# Designing a minibinder against a Citrobacter DUF4105 protein

The target is a DUF4105 domain-containing protein from the Citrobacter freundii complex.

Target sequence: MQSIDPFGLDTLILSGRPTDGNPLGHSAMAFTGKGVYSYATSTKRGGDVITYLTDQARRRDTTAYTIKTTPEQEKEMINYINKNYKADASDYGYITHNCATMVIDAMDQAGVARDTINTILIPKDYGGDVMPGMPSFLPSTVSMIAGMSSSASSEFLPKNGAIPTNFTNFNHE

Starting binder: MKYLRQVKEGDLTQKPTEISEKEFKELADDVREYVKKLGRESRFDFNDPISLVENFFAAFGIKITLKEI

Computed backbone of the complex, before any changes:
Amino acid sequence: MQSIDPFGLDTLILSGRPTDGNPLGHSAMAFTGKGVYSYATSTKRGGDVITYLTDQARRRDTTAYTIKTTPEQEKEMINYINKNYKADASDYGYITHNCATMVIDAMDQAGVARDTINTILIPKDYGGDVMPGMPSFLPSTVSMIAGMSSSASSEFLPKNGAIPTNFTNFNHE
Amino acid sequence: MKYLRQVKEGDLTQKPTEISEKEFKELADDVREYVKKLGRESRFDFNDPISLVENFFAAFGIKITLKEI
């Protein structure tokens, strides 16, 4: 049987609600067939998406946004994350280099949701008196970008809820 | 020296959480760097790190309260 790659066209943006120990919330990504990428947590890169979502559900609601991507965009995002965000999170910065900046920077690098990013984010060289947008270090900014970009595809995963099996599509084969 | 941090965003008020002096100083340093990149140094008191952090987050609709303990 001749096969083409049936994977690689969806990227998940995983938006975890704030908790006492994580007061601004948490942002992570998953890629079709490539697993989950959650910076500055115990989750290993490329780890099992069902395990990640189950662990998150023990403490908070998660909204999963699906954005259509190409295999080239997914490769570019993963390469960017691996190059610029250390796996041991030794380069972590609360405002400058965190779970939210990882998601937005990877998306911007790969041209994913770029029009929405440009609409929502503060311009890099902004020096004016009024905040013209949202900062990239907030998980809520990630959620706003993902929600405005995902045309009809989000799924609410309540705290203590079962994780739907369709998310296995994002695990490694 | 330690700090109690409490975050309130919209109707959600979280329990106060203890953070170390090291964690607080790192947060304040990050806020200073970010404010400099935005060109907004004159809007914040860089010599009052509690006020700096609280006012910085308030600009984004997040009430963060820091109290030295």
């Amino acid at each position: 049987m001749q096969s083409i790659d049936p994977f690689g066209l969806d990227t998940l943006i995983l938006s975890g609600r704030p908790t006492d120990g994580n007061p601004l919330g948490h942002s992570a990504m998953a890629f079709t067939g490539k697993g989950v990428y959650s910076y500055a947590t115990s989750t290993k890169r490329g780890g099992d998406v069902i395990t990640y979502l189950t662990d998150q559900a023990r403490r908070r609601d998660t909204t999963a946004y699906t954005i259509k991507t190409t295999p080239e965009q997914e490769k570019e995002m993963i390469n960017y994350i691996n190059k610029n965000y250390k796996a041991d999170a030794s380069d972590y910065g609360y405002i400058t280099h965190n779970c939210a900046t990882m998601v937005i920077d990877a998306m911007d690098q790969a041209g994913v949701a770029r029009d929405t990013i440009n609409t929502i984010l503060i311009p890099k060289d902004y020096g004016g008196d009024v905040m013209p947008g949202m900062p990239s270090f907030l998980p809520s900014t990630v959620s706003m970008i993902a929600g405005m970009s995902s045309s009809a595809s989000s799924e609410f995963l309540p705290k203590n809820g079962a994780i739907p099996t369709n998310f296995t599509n994002f695990n490694h084969e | 020296m330690k700090y109690l941090r409490q975050v309130k965003e919209g109707d959600l008020t979280q329990k106060p959480t203890e953070i170390s002096e090291k964690e607080f100083k790192e947060l304040a340093d990050d806020v200073r760097e970010y404010v400099k990149k935005l060109g907004r140094e004159s809007r914040f008191d860089f010599n009052d790190p509690i006020s700096l952090v609280e006012n910085f987050f308030a600009a984004f609709g997040i009430k963060i309260t820091l109290k030295e303990i």

All structures and binding outcomes here are computed predictions, with no measured affinities behind them.

Round 1. The binder takes D30F and F57V. D30, on its first helix, hydrogen-bonds to the backbone of target Y94 and I95, while F57, on its second, packs against target I95 and F137. The modelled interaction gets weaker, and the variant has no reliable pose. Losing a hydrogen-bond acceptor and shrinking a hydrophobic side chain could each be responsible.

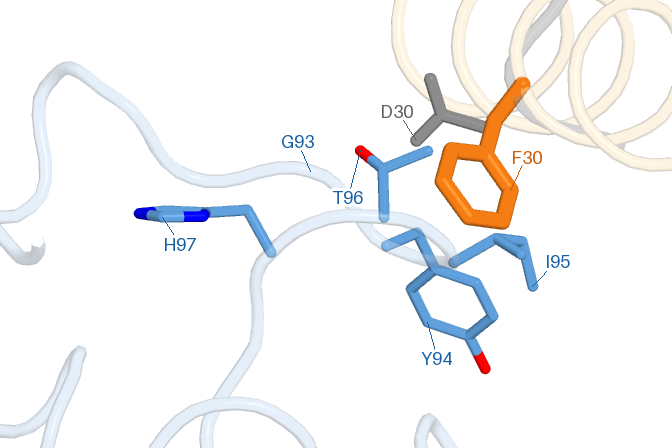
D30F overlaid on the earlier pose near target Y94, I95 and T96, with the old side chain gray, the new one orange and target residues blue. Throughout, dashed lines are the polar contacts of just the one model drawn; the text follows the consensus of the predictions, so the two can differ.

Round 2. D30Y alone replaces the aspartate that binds the backbone of target Y94 and I95. This is predicted to impair binding, again leaving the pose uncertain. Backbone NH groups in a loop pair well with a carboxylate, and a bulky ring is probably a poor substitute.

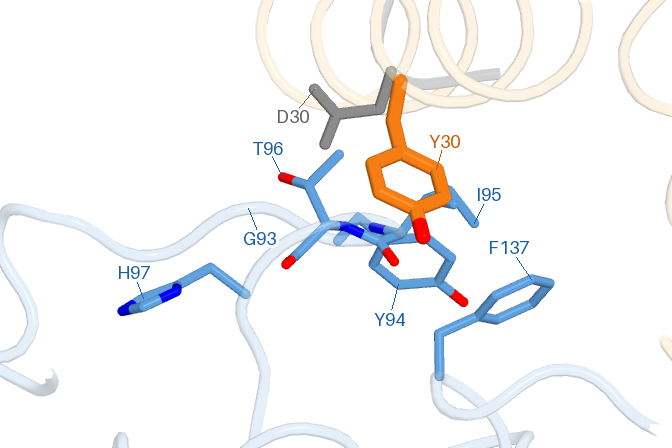
D30Y overlaid on the earlier pose near target Y94, I95 and F137.

Round 3. Next come L38D and R40L. Binder L38 rests on target M131, and binder R40, in the following loop, touches M131 and hydrogen-bonds to the backbone of target G128 and D129. The pair scores below the incumbent, still the starting design, and cannot be placed with confidence. Adding an acid and removing a base may both be unwelcome near the target's acidic D129.

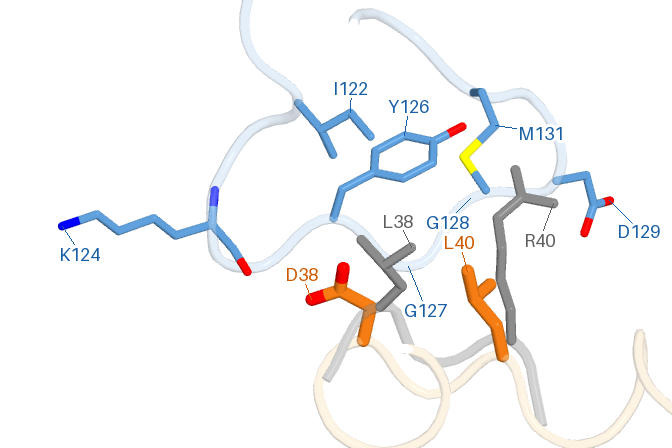
L38D and R40L overlaid on the earlier pose near target G128, D129 and M131.

Round 4. R5K alters a binder strand residue lying against target P23, and F60Y alters a ring nestled among target I122, M131, P135 and F137. Predicted binding weakens, with no dependable pose. A hydroxyl may be costly in such greasy surroundings, though R5K could share the blame.

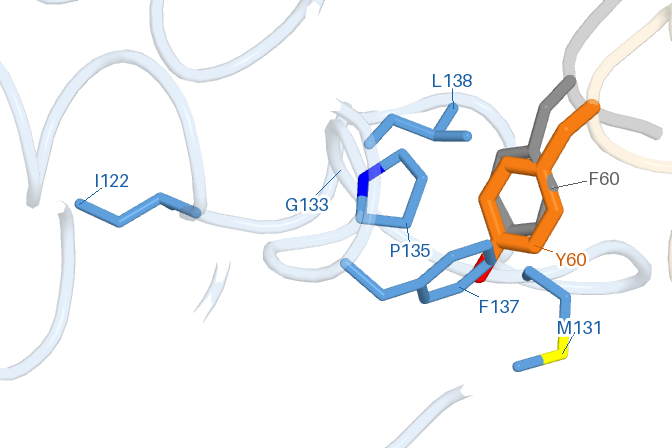
F60Y among target I122, M131, P135 and F137.

Round 5. D30E adds one methylene to the binder acid that meets the backbone of target Y94 and I95. The modelled interaction gets stronger, making this the incumbent. E30 keeps those hydrogen bonds, adds others to the backbone and side chain of target T96, and packs along G93 to I95. The longer reach seems to fit the carboxylate more fully into the loop.

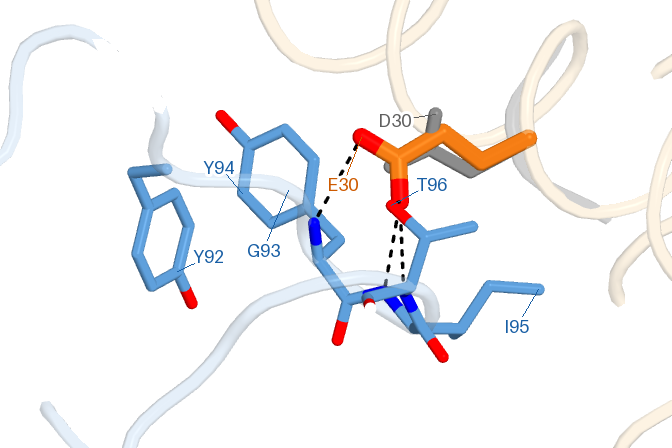
D30E beside target G93, Y94, I95 and T96.

Round 6. E9I and Q14F change the binder's strands, where E9 grazes target S140 and Q14 lies on target P18 and P23. Together they score above the incumbent and are kept. F14 spreads across target P18, T19, D20 and P23, I9 only brushes P23 and L24, and binder R5 leaves P23. Aromatic rings pack well on prolines, so F14 is the likelier contributor, although it is not tested alone.

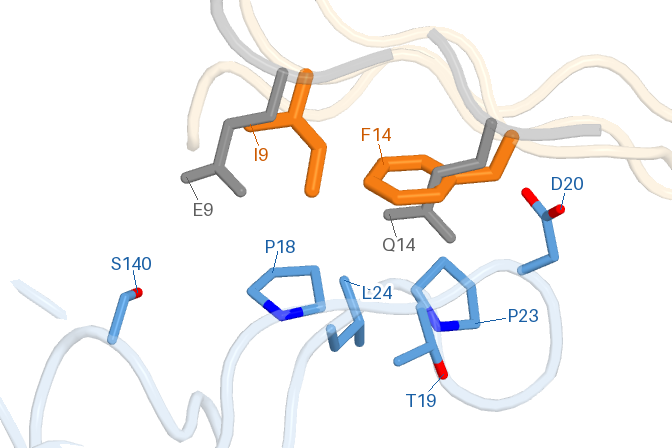
Q14F and E9I near target P18, D20, P23 and L24.

Round 7. E26D, L38R and A59Q arrive together on the binder's helices. E26 skims target Y94, L38 packs on target M131, and A59 has no lasting contact. The set is predicted to improve binding and carries forward. R38 hydrogen-bonds to the backbone of target K124 and lies against Y126. D26 and Q59 make only glancing contacts, and binder F57 loses target F137. Arginine's reach and hydrogen-bond donors plausibly suit this loop, but the credit belongs to the group.

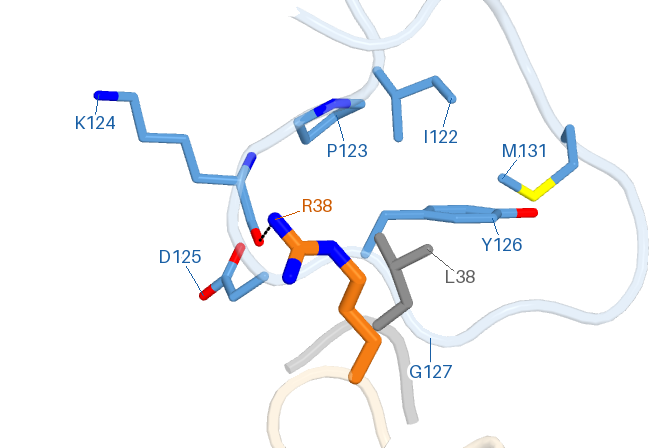
L38R near target K124, Y126 and M131.

Round 8. E30D and R38L restore the binder's original residues, and Q59K joins them. Beforehand, E30 holds target G93 to T96, R38 meets K124 and Y126, and Q59 brushes M131. The variant scores below the incumbent. D30 loses the hydrogen bonds to target T96, and L38 loses the one to K124. New packing, including K59 on target M131, apparently does not compensate.

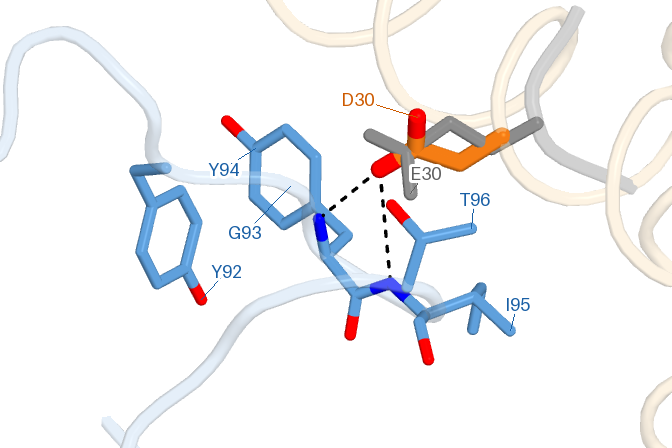
E30D beside target Y94, I95 and T96.

Round 9. The changes are Y34M and I62F. Binder Y34, on the first helix, covers target I95 and F137, and I62, in a loop, sits against target L24 and L138. The modelled interaction weakens. Both replacements keep the same partners, and binder R5 regains target P23, so the contacts do not explain the drop. Side-chain shape may matter here.

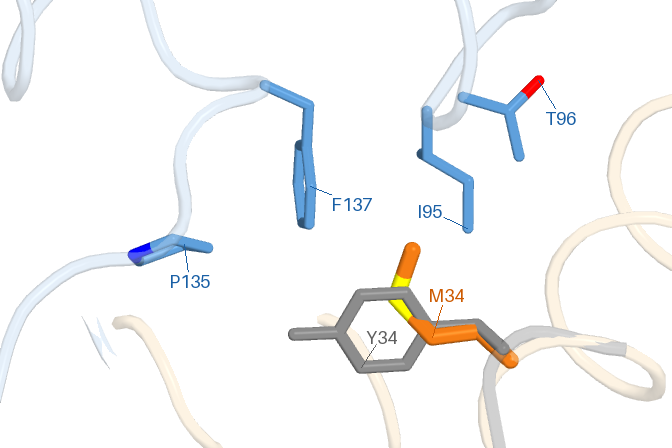
Y34M near target I95 and F137.

Round 10. V7R replaces a binder valine packed on target P23, while E30W replaces the glutamate bound to target G93 to T96. The result scores far below the incumbent and yields no trustworthy pose. Tryptophan cannot accept hydrogen bonds as a carboxylate does, which fits the earlier aromatics at position 30. Putting a charge against the proline may add to the damage.

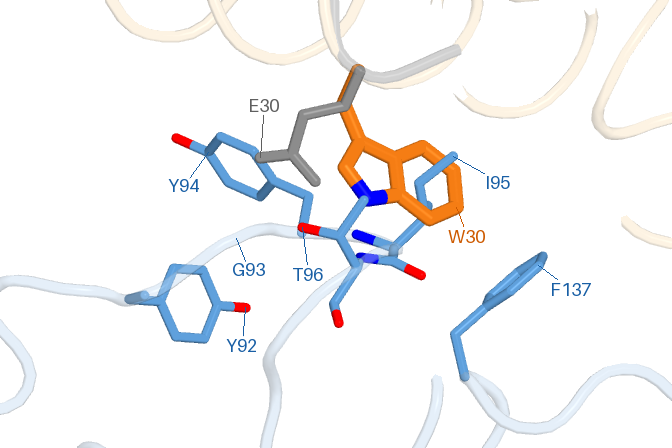
E30W overlaid on the earlier pose near target Y94, I95 and T96.

Round 11. L12E, on a binder strand, and E33K, on the first helix, change residues with no consistent target contact in the incumbent. Predicted binding improves, and both are kept. K33 now packs on target T96, E12 stays clear of the target, and binder F56 loses target I95. The lysine's contact may help, but these small shifts offer no firm explanation.

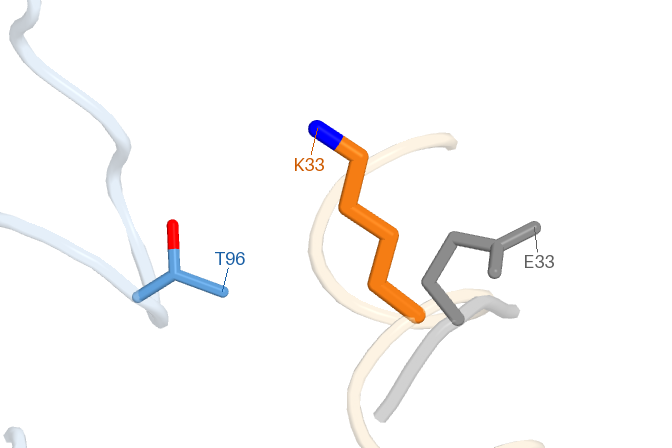
E33K beside target T96.

Round 12. K25L changes a binder helix position away from the interface, and E30D shortens the acid at target G93 to T96. The modelled interaction gets weaker. This time D30 keeps the hydrogen bonds, including those to T96, but no longer packs on target Y94, and binder K33 loses T96. L25 remains out of contact. The lost packing might matter, though binder L27 and F56 gain contact with target I95.

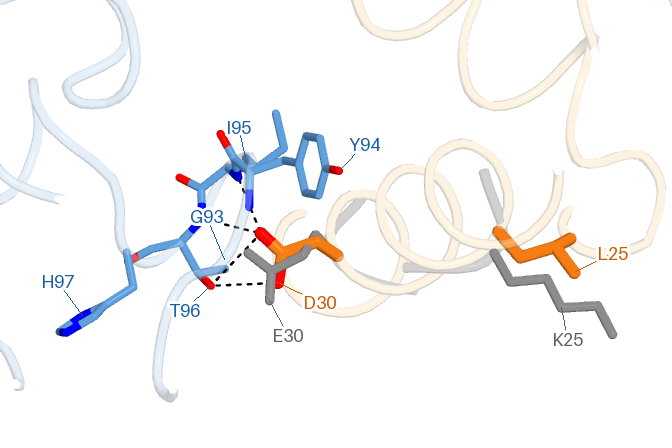
E30D and K25L, with target G93 to H97.

Round 13. Y34H puts a smaller, more polar ring where the binder's tyrosine spans target I95 and F137. It is predicted to impair binding. H34 keeps I95 but loses F137, and binder K33 slips off target T96. Together with the methionine variant, this suggests that the site prefers a large aromatic ring.

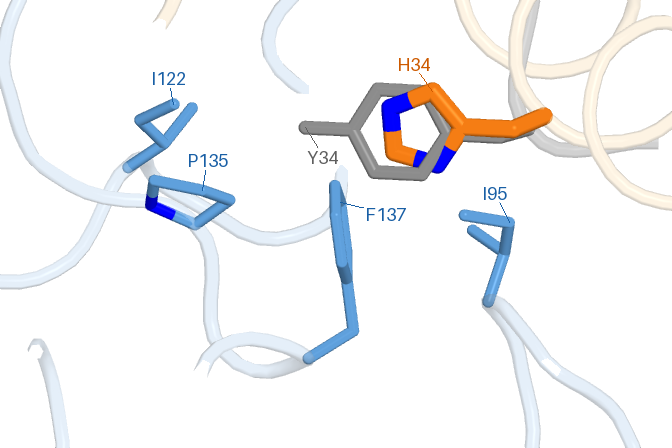
Y34H near target I95 and F137.

Round 14. E30D, at the binder's contact with target G93 to T96, is combined with L4K and S51K, both at positions off the interface. The variant scores about level with the incumbent, which stays. D30 again retains its hydrogen bonds without packing on Y94, while binder L27, V31 and F56 pick up target I95. Neither lysine makes steady contact. Glutamate's advantage therefore seems to depend on the surrounding sequence.

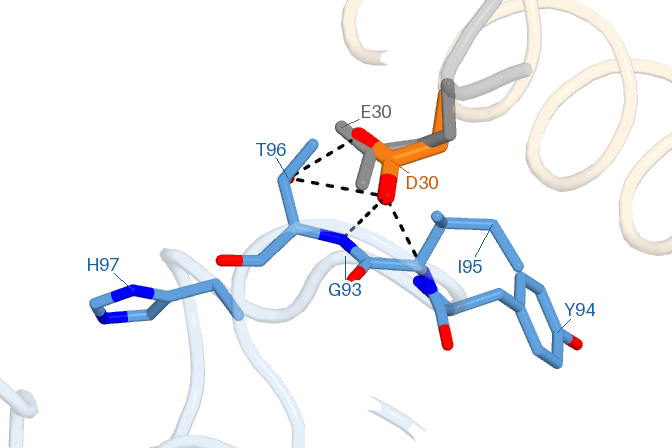
E30D beside target G93 to H97.

Round 15. T17Q lengthens a binder strand residue that just grazes target D20. Predicted binding is essentially unchanged, so the change is not kept. Q17 packs on target D20 and G21, but this extra contact with a polar loop seems to be worth little.

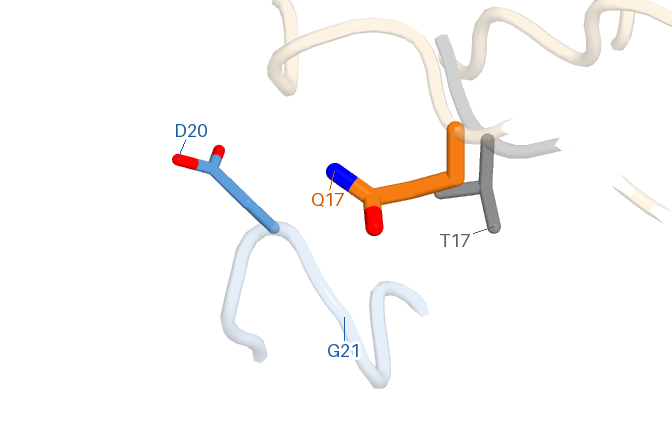
T17Q near target D20 and G21.

The best design is the one from round 11, carrying E9I, L12E, Q14F, E26D, D30E, E33K, L38R and A59Q. It scores far above the start, and its interface is predicted with confidence.

Final binder: MKYLRQVKIGDETFKPTEISEKEFKDLADEVRKYVKKRGRESRFDFNDPISLVENFFAQFGIKITLKEI

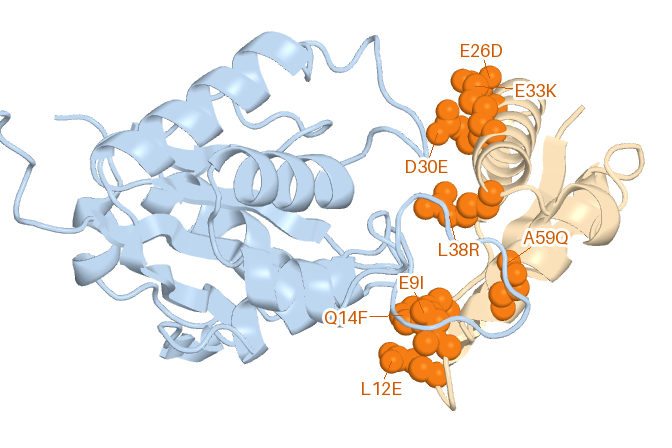
The final complex, with the target pale blue, the binder pale orange and side chains that differ from the start as orange spheres.

For this target, the predictions favor a carboxylate at binder position 30, preferably glutamate, hydrogen-bonded to target Y94, I95 and T96. Beside it they favor an aromatic patch: binder Y34 and F57 on target I95 and F137, F56 on F137, and F60 among I122, M131, P135 and F137. Aliphatic binder I62 covers target L24 and L138.

At the edges, the best model places hydrophobic binder V7 and F14 on target P23, with F14 extending to P18. Arginines at binder positions 38, 40 and 43 line the target's K124 to D129 loop, where R43 forms a salt bridge with D129.

The clearest things to avoid, on these predictions, are an aromatic at binder position 30 and a smaller, polar ring at 34. Shrinking F57, adding a hydroxyl to F60, charging position 7 and making the 38 to 40 stretch more acidic also look risky, though each appears only alongside other changes.